# Shaping a minibinder for the VPS28 C-terminal domain

Target sequence: SNSASIVAECVQNFITSMDSLKLNMVAVDQVYPLLSDLSASLNKLSILPPDFEGKTKMKEWLSRLSKMGAADELTEQQSRQLHFDLESSYNSFMAAL

Starting binder sequence: PRPLTPAERRAYRRRVARLERQVDAALAEAVRRHPGRRDDLRRLRRKIEGLVLIYNFALASDDVEIIERAYAQAQGNLDLIQKIAAQ

The predicted pose of the binder on its target:
């Protein structure tokens, strides 16, 4: 069904984002598309609560990144926080479904 | 594609339940033997959890192609955990 494909898209986007940060892909032009794809896939999944915290967290990060230059890099602290927010959002996603 | 029969659904549910038990056992052994690999094992567990979620959604919609793809990928990640446990 459509739900299974959208869930697969969400899981793939979460995993890709977390793995990319672990591999030190921290330039804004590398990170922004990952979070944009993740945010878009979460918005497609109608069975998630409308106030799912992962949607809010990713929107906040996208807003922060949009204010940076494309070649700017996340600081170490920002990268650690983003990884934590992705892990936390993924765990919440699994619990909500 | 045709709807799954109740017997087929029970078989698919039993198969993924067995895989989950194997994953739990393999993770426990790998963490016990190699506590320094805890972050790697955490990553593999996250992948398998996501694949099981996909499997269960696909089972609810009778999508055998997605069921089998998710299972094969979960099995591959279980094999990696078992390799770590055996090191």

The target is the C-terminal domain of Arabidopsis thaliana vacuolar protein sorting-associated protein 28 (VPS28) homolog 2. All structures and binding effects described here come from computation, not from experiment.

The 87-residue binder meets a mostly helical site, chiefly through its own helix 2. Binder L53, I54 and F57 cover a nonpolar patch that includes target V7, V11, I47, F93, M94 and L97. To one side, binder R43 and R46 form salt bridges with target D19 and E87, respectively. To the other, binder S61 meets S1, the start of the target chain.

Each step mutates the reference, meaning the best design so far. Mutations carry forward only where stated.

## Helix 2 and its surroundings

Problem 1. Binder E49 lies on helix 2 at the edge of the interface. What does E49->V do?

Solution. The variant is predicted to bind far more weakly. Glutamate only grazes target Y90 and M94, while valine rests against M94. Valine's low helix propensity may outweigh that contact, and binder R43 also ends up near the like charge of target K22.

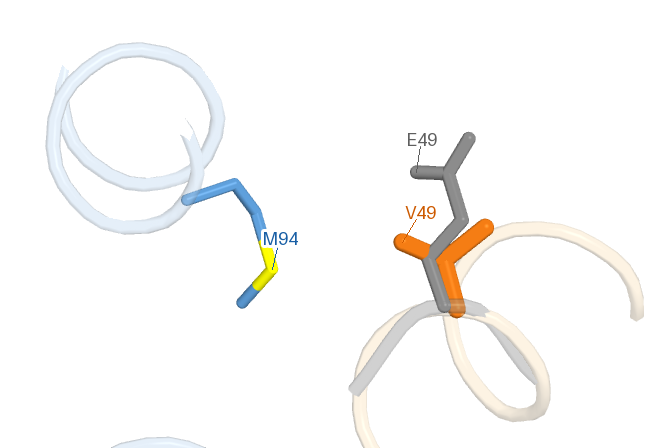
E49->V beside target M94, with the old side chain gray, the new one orange and target residues blue. Dashes in these pictures mark polar contacts in a single prediction; the discussion ignores those that don't recur across predictions.

Problem 2. How does K47->R, on binder helix 2, fare?

Solution. Predicted binding is essentially unchanged. Arginine keeps lysine's contact with target I15 and adds a salt bridge to D19. Losses elsewhere, including binder S61's hydrogen bond to target S1, may offset the gain.

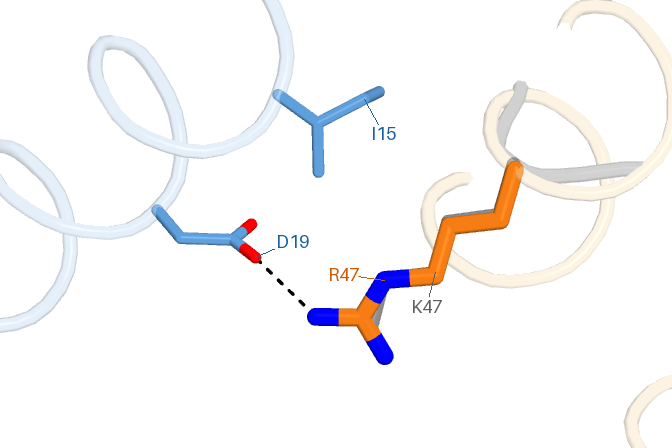
K47->R with target I15 and D19.

Problem 3. What follows from I84->L, on binder helix 3?

Solution. It underperforms badly in silico. Neither side chain has a lasting target contact. Binder K47 loses target I15 while binder R43 settles against target D19, but these shifts do not readily explain so large an effect.

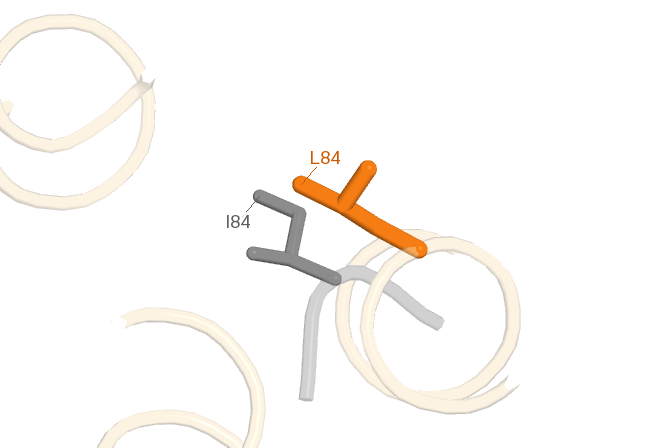
I84->L, with no target residue near enough to draw.

Problem 4. Binder L53 faces the nonpolar patch. What is the effect of L53->I?

Solution. The predicted effect is strongly negative. Leucine nestles among target V7, F93, M94 and L97, whereas the isoleucine variant cannot be placed reliably. Branching closer to the backbone probably spoils the fit, although both residues are hydrophobic.

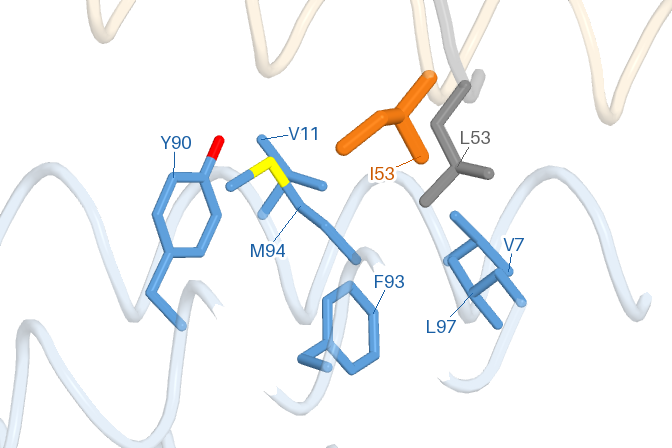
L53->I amid target V7, V11, Y90, F93, M94 and L97.

Problem 5. What happens with D63->Q, in the binder loop after helix 2?

Solution. This is a poorer predicted binder. Both residues merely brush target S1, and binder S61 loses its hydrogen bond there. Removing the negative charge may reduce attraction to the target's amino terminus.

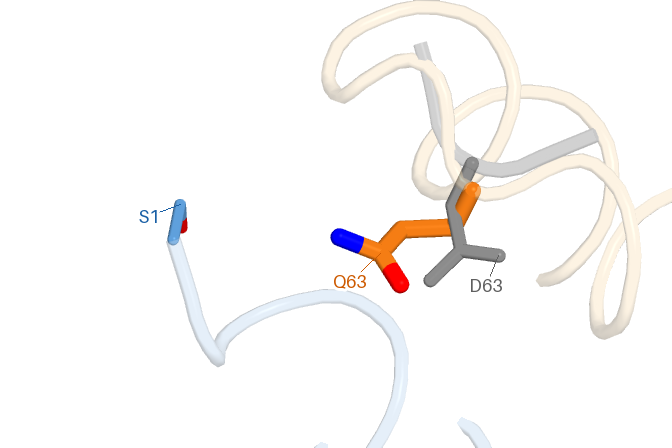
D63->Q near target S1.

Problem 6. How do E49->F, I54->Y and F57->L act together on binder helix 2?

Solution. The combination is predicted to bind much more weakly. In the reference, I54 covers target V7, A8 and V11, and F57 covers target A4, V7, I47 and L97. The variant has no trustworthy pose, and this step cannot divide the blame among its mutations.

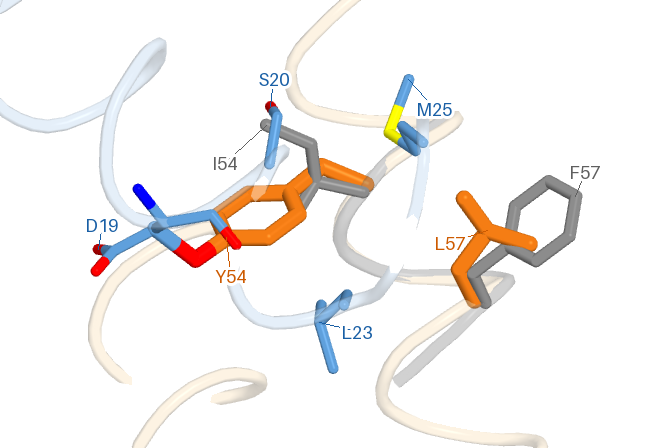
I54->Y and F57->L, with the old binder laid onto the new pose, beside target D19, S20, L23 and M25.

Problem 7. What does K83->R do on binder helix 3?

Solution. It underperforms in silico. Neither residue steadily touches the target, so the cause is presumably indirect. Binder R46 and S61 lose contacts, but the same losses are tolerated in step 2, leaving this result unexplained.

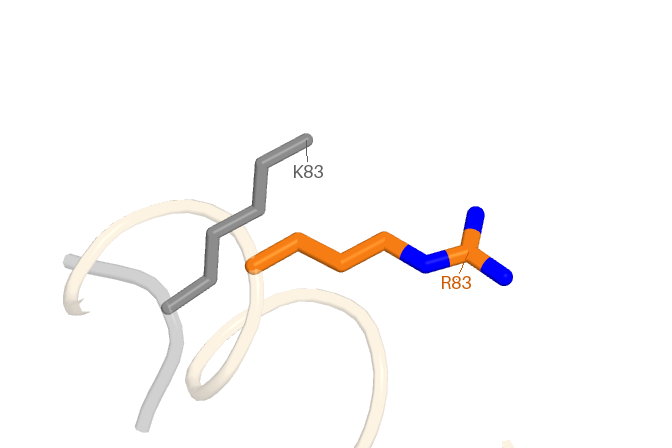
K83->R, with no target residue within drawing range.

Problem 8. Back on binder helix 2, how does E49->Y compare?

Solution. Weaker binding is predicted. Like glutamate, tyrosine only skims target Y90 and M94, and binder I54 loses contact with target V7. The ring appears to add bulk without finding a surface to cover.

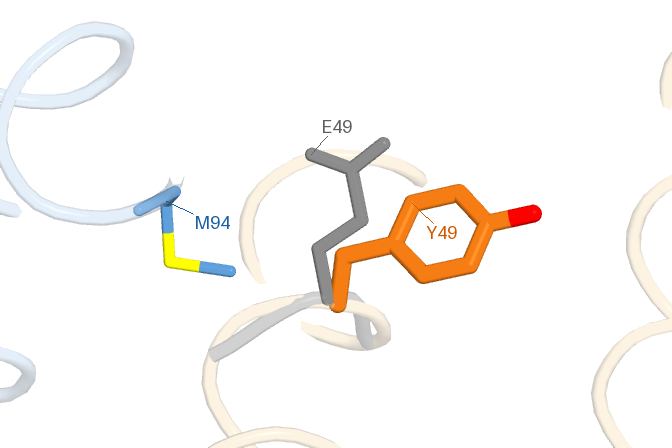
E49->Y beside target M94.

## The target's amino terminus and the adjoining patch

Problem 9. What comes of D63->W in the binder loop?

Solution. The result is a far poorer predicted binder. Tryptophan leans on target S1, which aspartate hardly reaches, while binder R46 loses its packing against target E87. A small polar serine probably offers too little to repay an exposed ring and a lost charge.

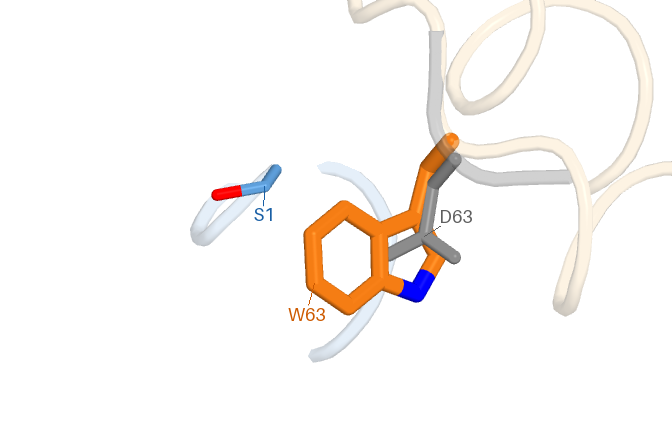
D63->W near target S1.

Problem 10. Binder F57 sits late in helix 2. What does F57->W do?

Solution. The predicted effect is negative. Tryptophan retains target A4, V7, I47 and L97 and adds S3, while binder S61 loses its hydrogen bond to target S1. The larger ring may fit less comfortably despite touching more.

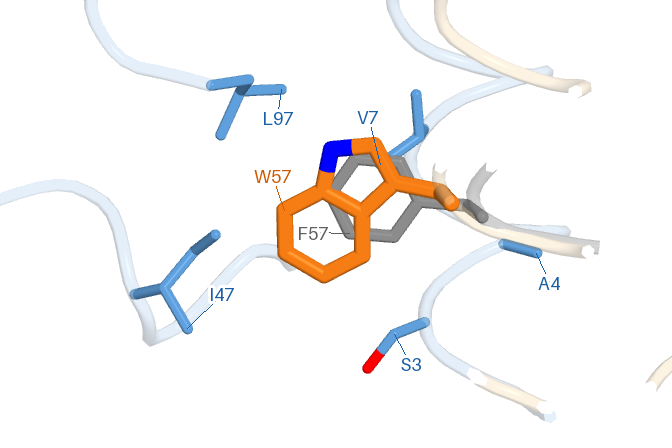
F57->W with target S3, A4, V7, I47 and L97.

Problem 11. How does binder F57->L fare on its own?

Solution. It is predicted to bind far more weakly. Phenylalanine's seat against target A4, V7, I47 and L97 gives way to an uncertain pose. Leucine may lack the reach and flat face this patch needs, which could also suffice to explain step 6.

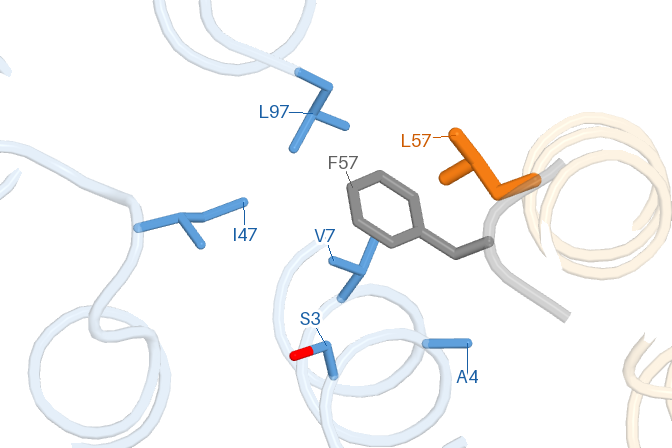
F57->L with target S3, A4, V7, I47 and L97.

Problem 12. What is the effect of D63->E in the binder loop?

Solution. The variant is predicted to bind more tightly and becomes the reference. Where aspartate only grazes target S1, glutamate lies against it and hydrogen-bonds to its backbone. The extra methylene seems to supply reach while preserving the charge that glutamine and tryptophan lack.

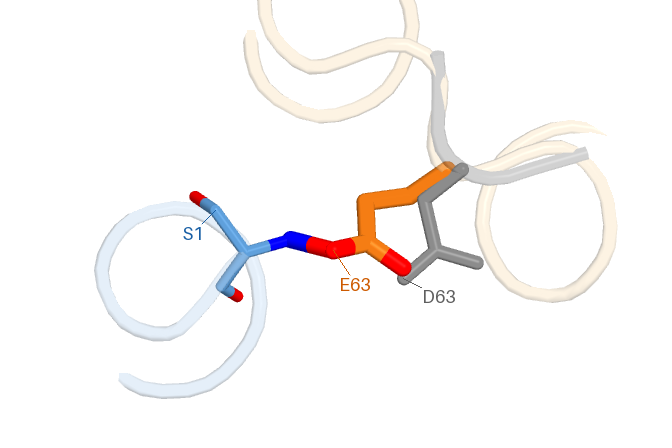
D63->E near target S1.

Problem 13. With binder E63 in place, what does F57->T do?

Solution. It underperforms heavily in silico. Threonine touches target S3 and A4 but gives up V7, I47 and L97. A short polar side chain probably leaves this nonpolar surface uncovered.

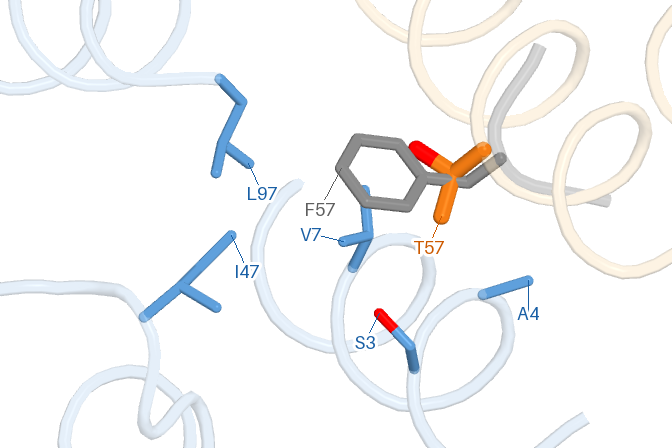
F57->T with target S3, A4, V7, I47 and L97.

Problem 14. How does E63->T in the binder loop compare?

Solution. It is a poorer predicted binder, so E63 stays. Threonine still touches target S1 but loses the backbone hydrogen bond, consistent with a preference for a long acidic side chain.

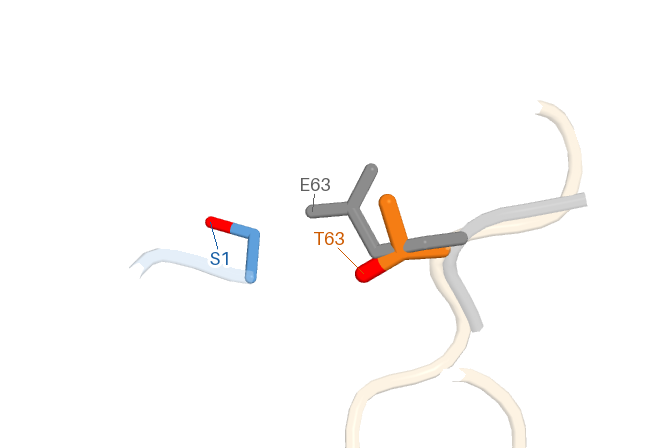
E63->T near target S1.

Problem 15. What happens with S61->E, at the end of binder helix 2?

Solution. It outperforms the reference in silico and is carried forward alongside E63. In the outgoing reference, serine simply rests against target S1. Glutamate hydrogen-bonds to S1 and the backbone of target A4, and also touches S3. Its carboxylate plausibly suits the exposed backbone amides where the target helix begins.

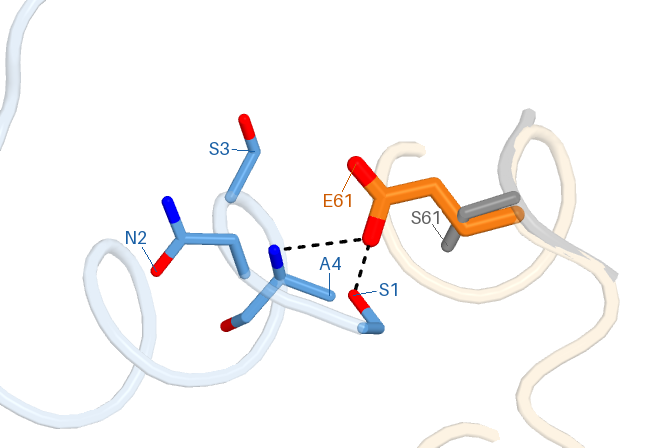
S61->E with target S1, N2, S3 and A4.

## The surface around target D19, E87 and Y90

Problem 16. What does R46->K do on binder helix 2?

Solution. The predicted effect is neutral. Lysine preserves the salt bridge to target E87 and the backbone hydrogen bond to Y90. It trades packing against target M18 and Y90 for packing against E87 and a hydrogen bond to N91, apparently an even exchange.

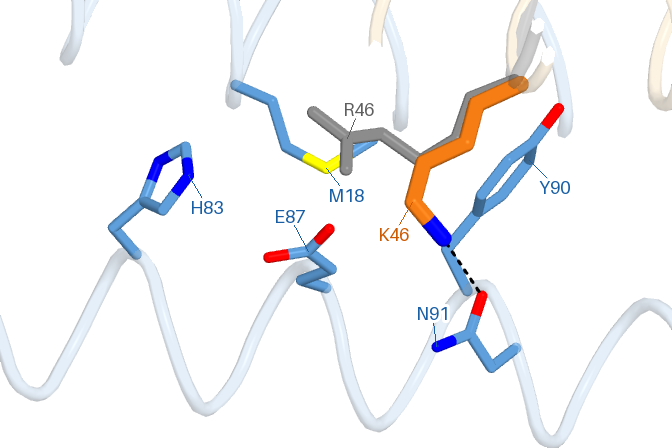
R46->K with target M18, H83, E87, Y90 and N91.

Problem 17. How do R43->W, R46->L and E49->A act together on binder helix 2?

Solution. The variant is a better predicted binder, and all three mutations enter the reference. R43 by now hardly touches target D19 and K22, whereas W43 spreads across target I15, M18, D19, K22 and Y90 and hydrogen-bonds to D19. Binder L46 touches target E87 without arginine's salt bridge, A49 settles against target M94, and binder D40 pairs with target K22. Burying more nonpolar surface may drive the gain, but no mutation can be credited alone.

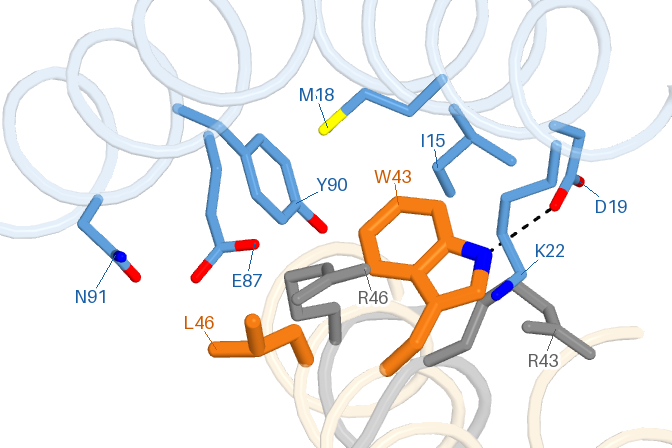
R43->W and R46->L with target I15, M18, D19, K22, E87, Y90 and N91.

Problem 18. What follows from W43->S and I54->V on binder helix 2, plus Q73->R on helix 3?

Solution. Predicted binding stays about level, and the reference stands. Serine exchanges tryptophan's broad coverage for a hydrogen bond to target K22, and valine keeps target V7, A8 and V11. Arginine hydrogen-bonds to target Q12, which glutamine only brushes. Gains and losses may cancel, or W43 may matter less than its contacts suggest.

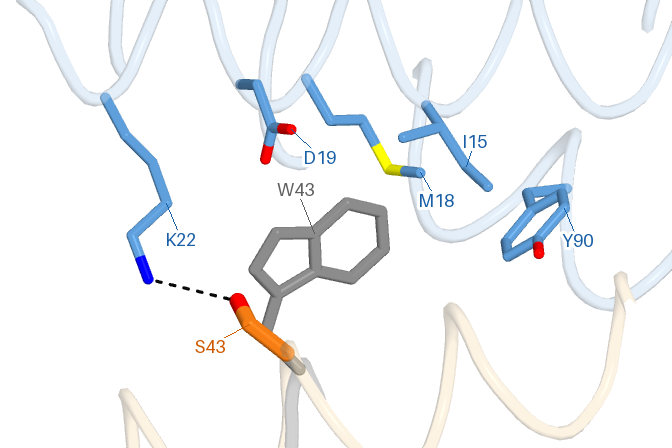
W43->S with target I15, M18, D19, K22 and Y90.

Problem 19. How do D40->Q, L46->W and G50->Y fare together on binder helix 2?

Solution. The predicted effect is strongly negative. In the reference, D40 pairs with target K22, and the backbones of L46 and G50 hydrogen-bond to target Y90. The variant's placement is unreliable. Large rings may block that close approach, though the lost charge could also contribute.

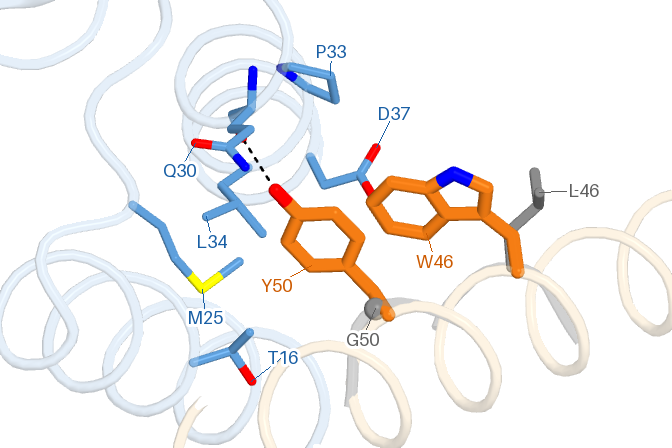
L46->W and G50->Y, with the old binder laid onto the new pose, beside target T16, M25, Q30, P33, L34 and D37.

## The whole interface

The best design of the series is that of step 17. It carries R43->W, R46->L, E49->A, S61->E and D63->E, and is predicted to bind far more tightly than the start, in a confidently modelled pose.

Final binder sequence: PRPLTPAERRAYRRRVARLERQVDAALAEAVRRHPGRRDDLRWLRLKIAGLVLIYNFALAEDEVEIIERAYAQAQGNLDLIQKIAAQ

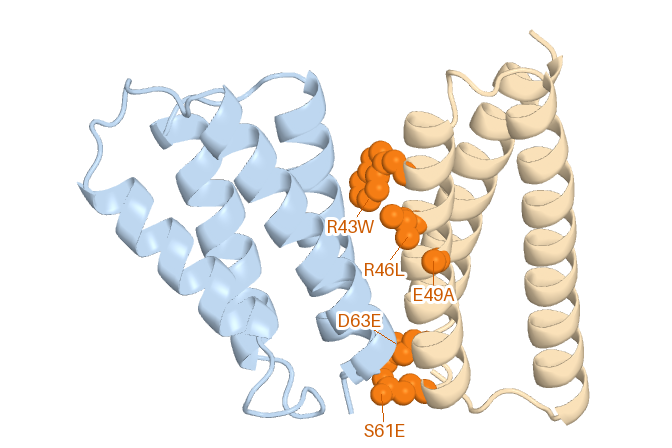
The final complex, with the target pale blue, the binder pale orange and side chains that differ from the start as orange spheres.

At the center, the predictions favor closely fitted hydrophobic side chains: leucine at binder position 53, phenylalanine at 57 and an aliphatic residue at 54. Near the target's amino terminus, they favor glutamate at binder positions 61 and 63. That preference may depend on the target chain beginning at S1, so it may not transfer to a longer protein.

At the other end, they favor binder W43, L46 and A49 as a set, although serine at 43 is tolerated alongside other mutations. In the final model, binder D40, R42 and K47 surround this region with salt bridges to target K22, E87 and D19, respectively.

The predictions argue against isoleucine at binder position 53, larger or smaller replacements for F57, uncharged residues at 63, and valine or tyrosine at 49. Bulky rings at both 46 and 50 are also suspect. Even conservative changes at 83 and 84, away from the target, can weaken predicted binding.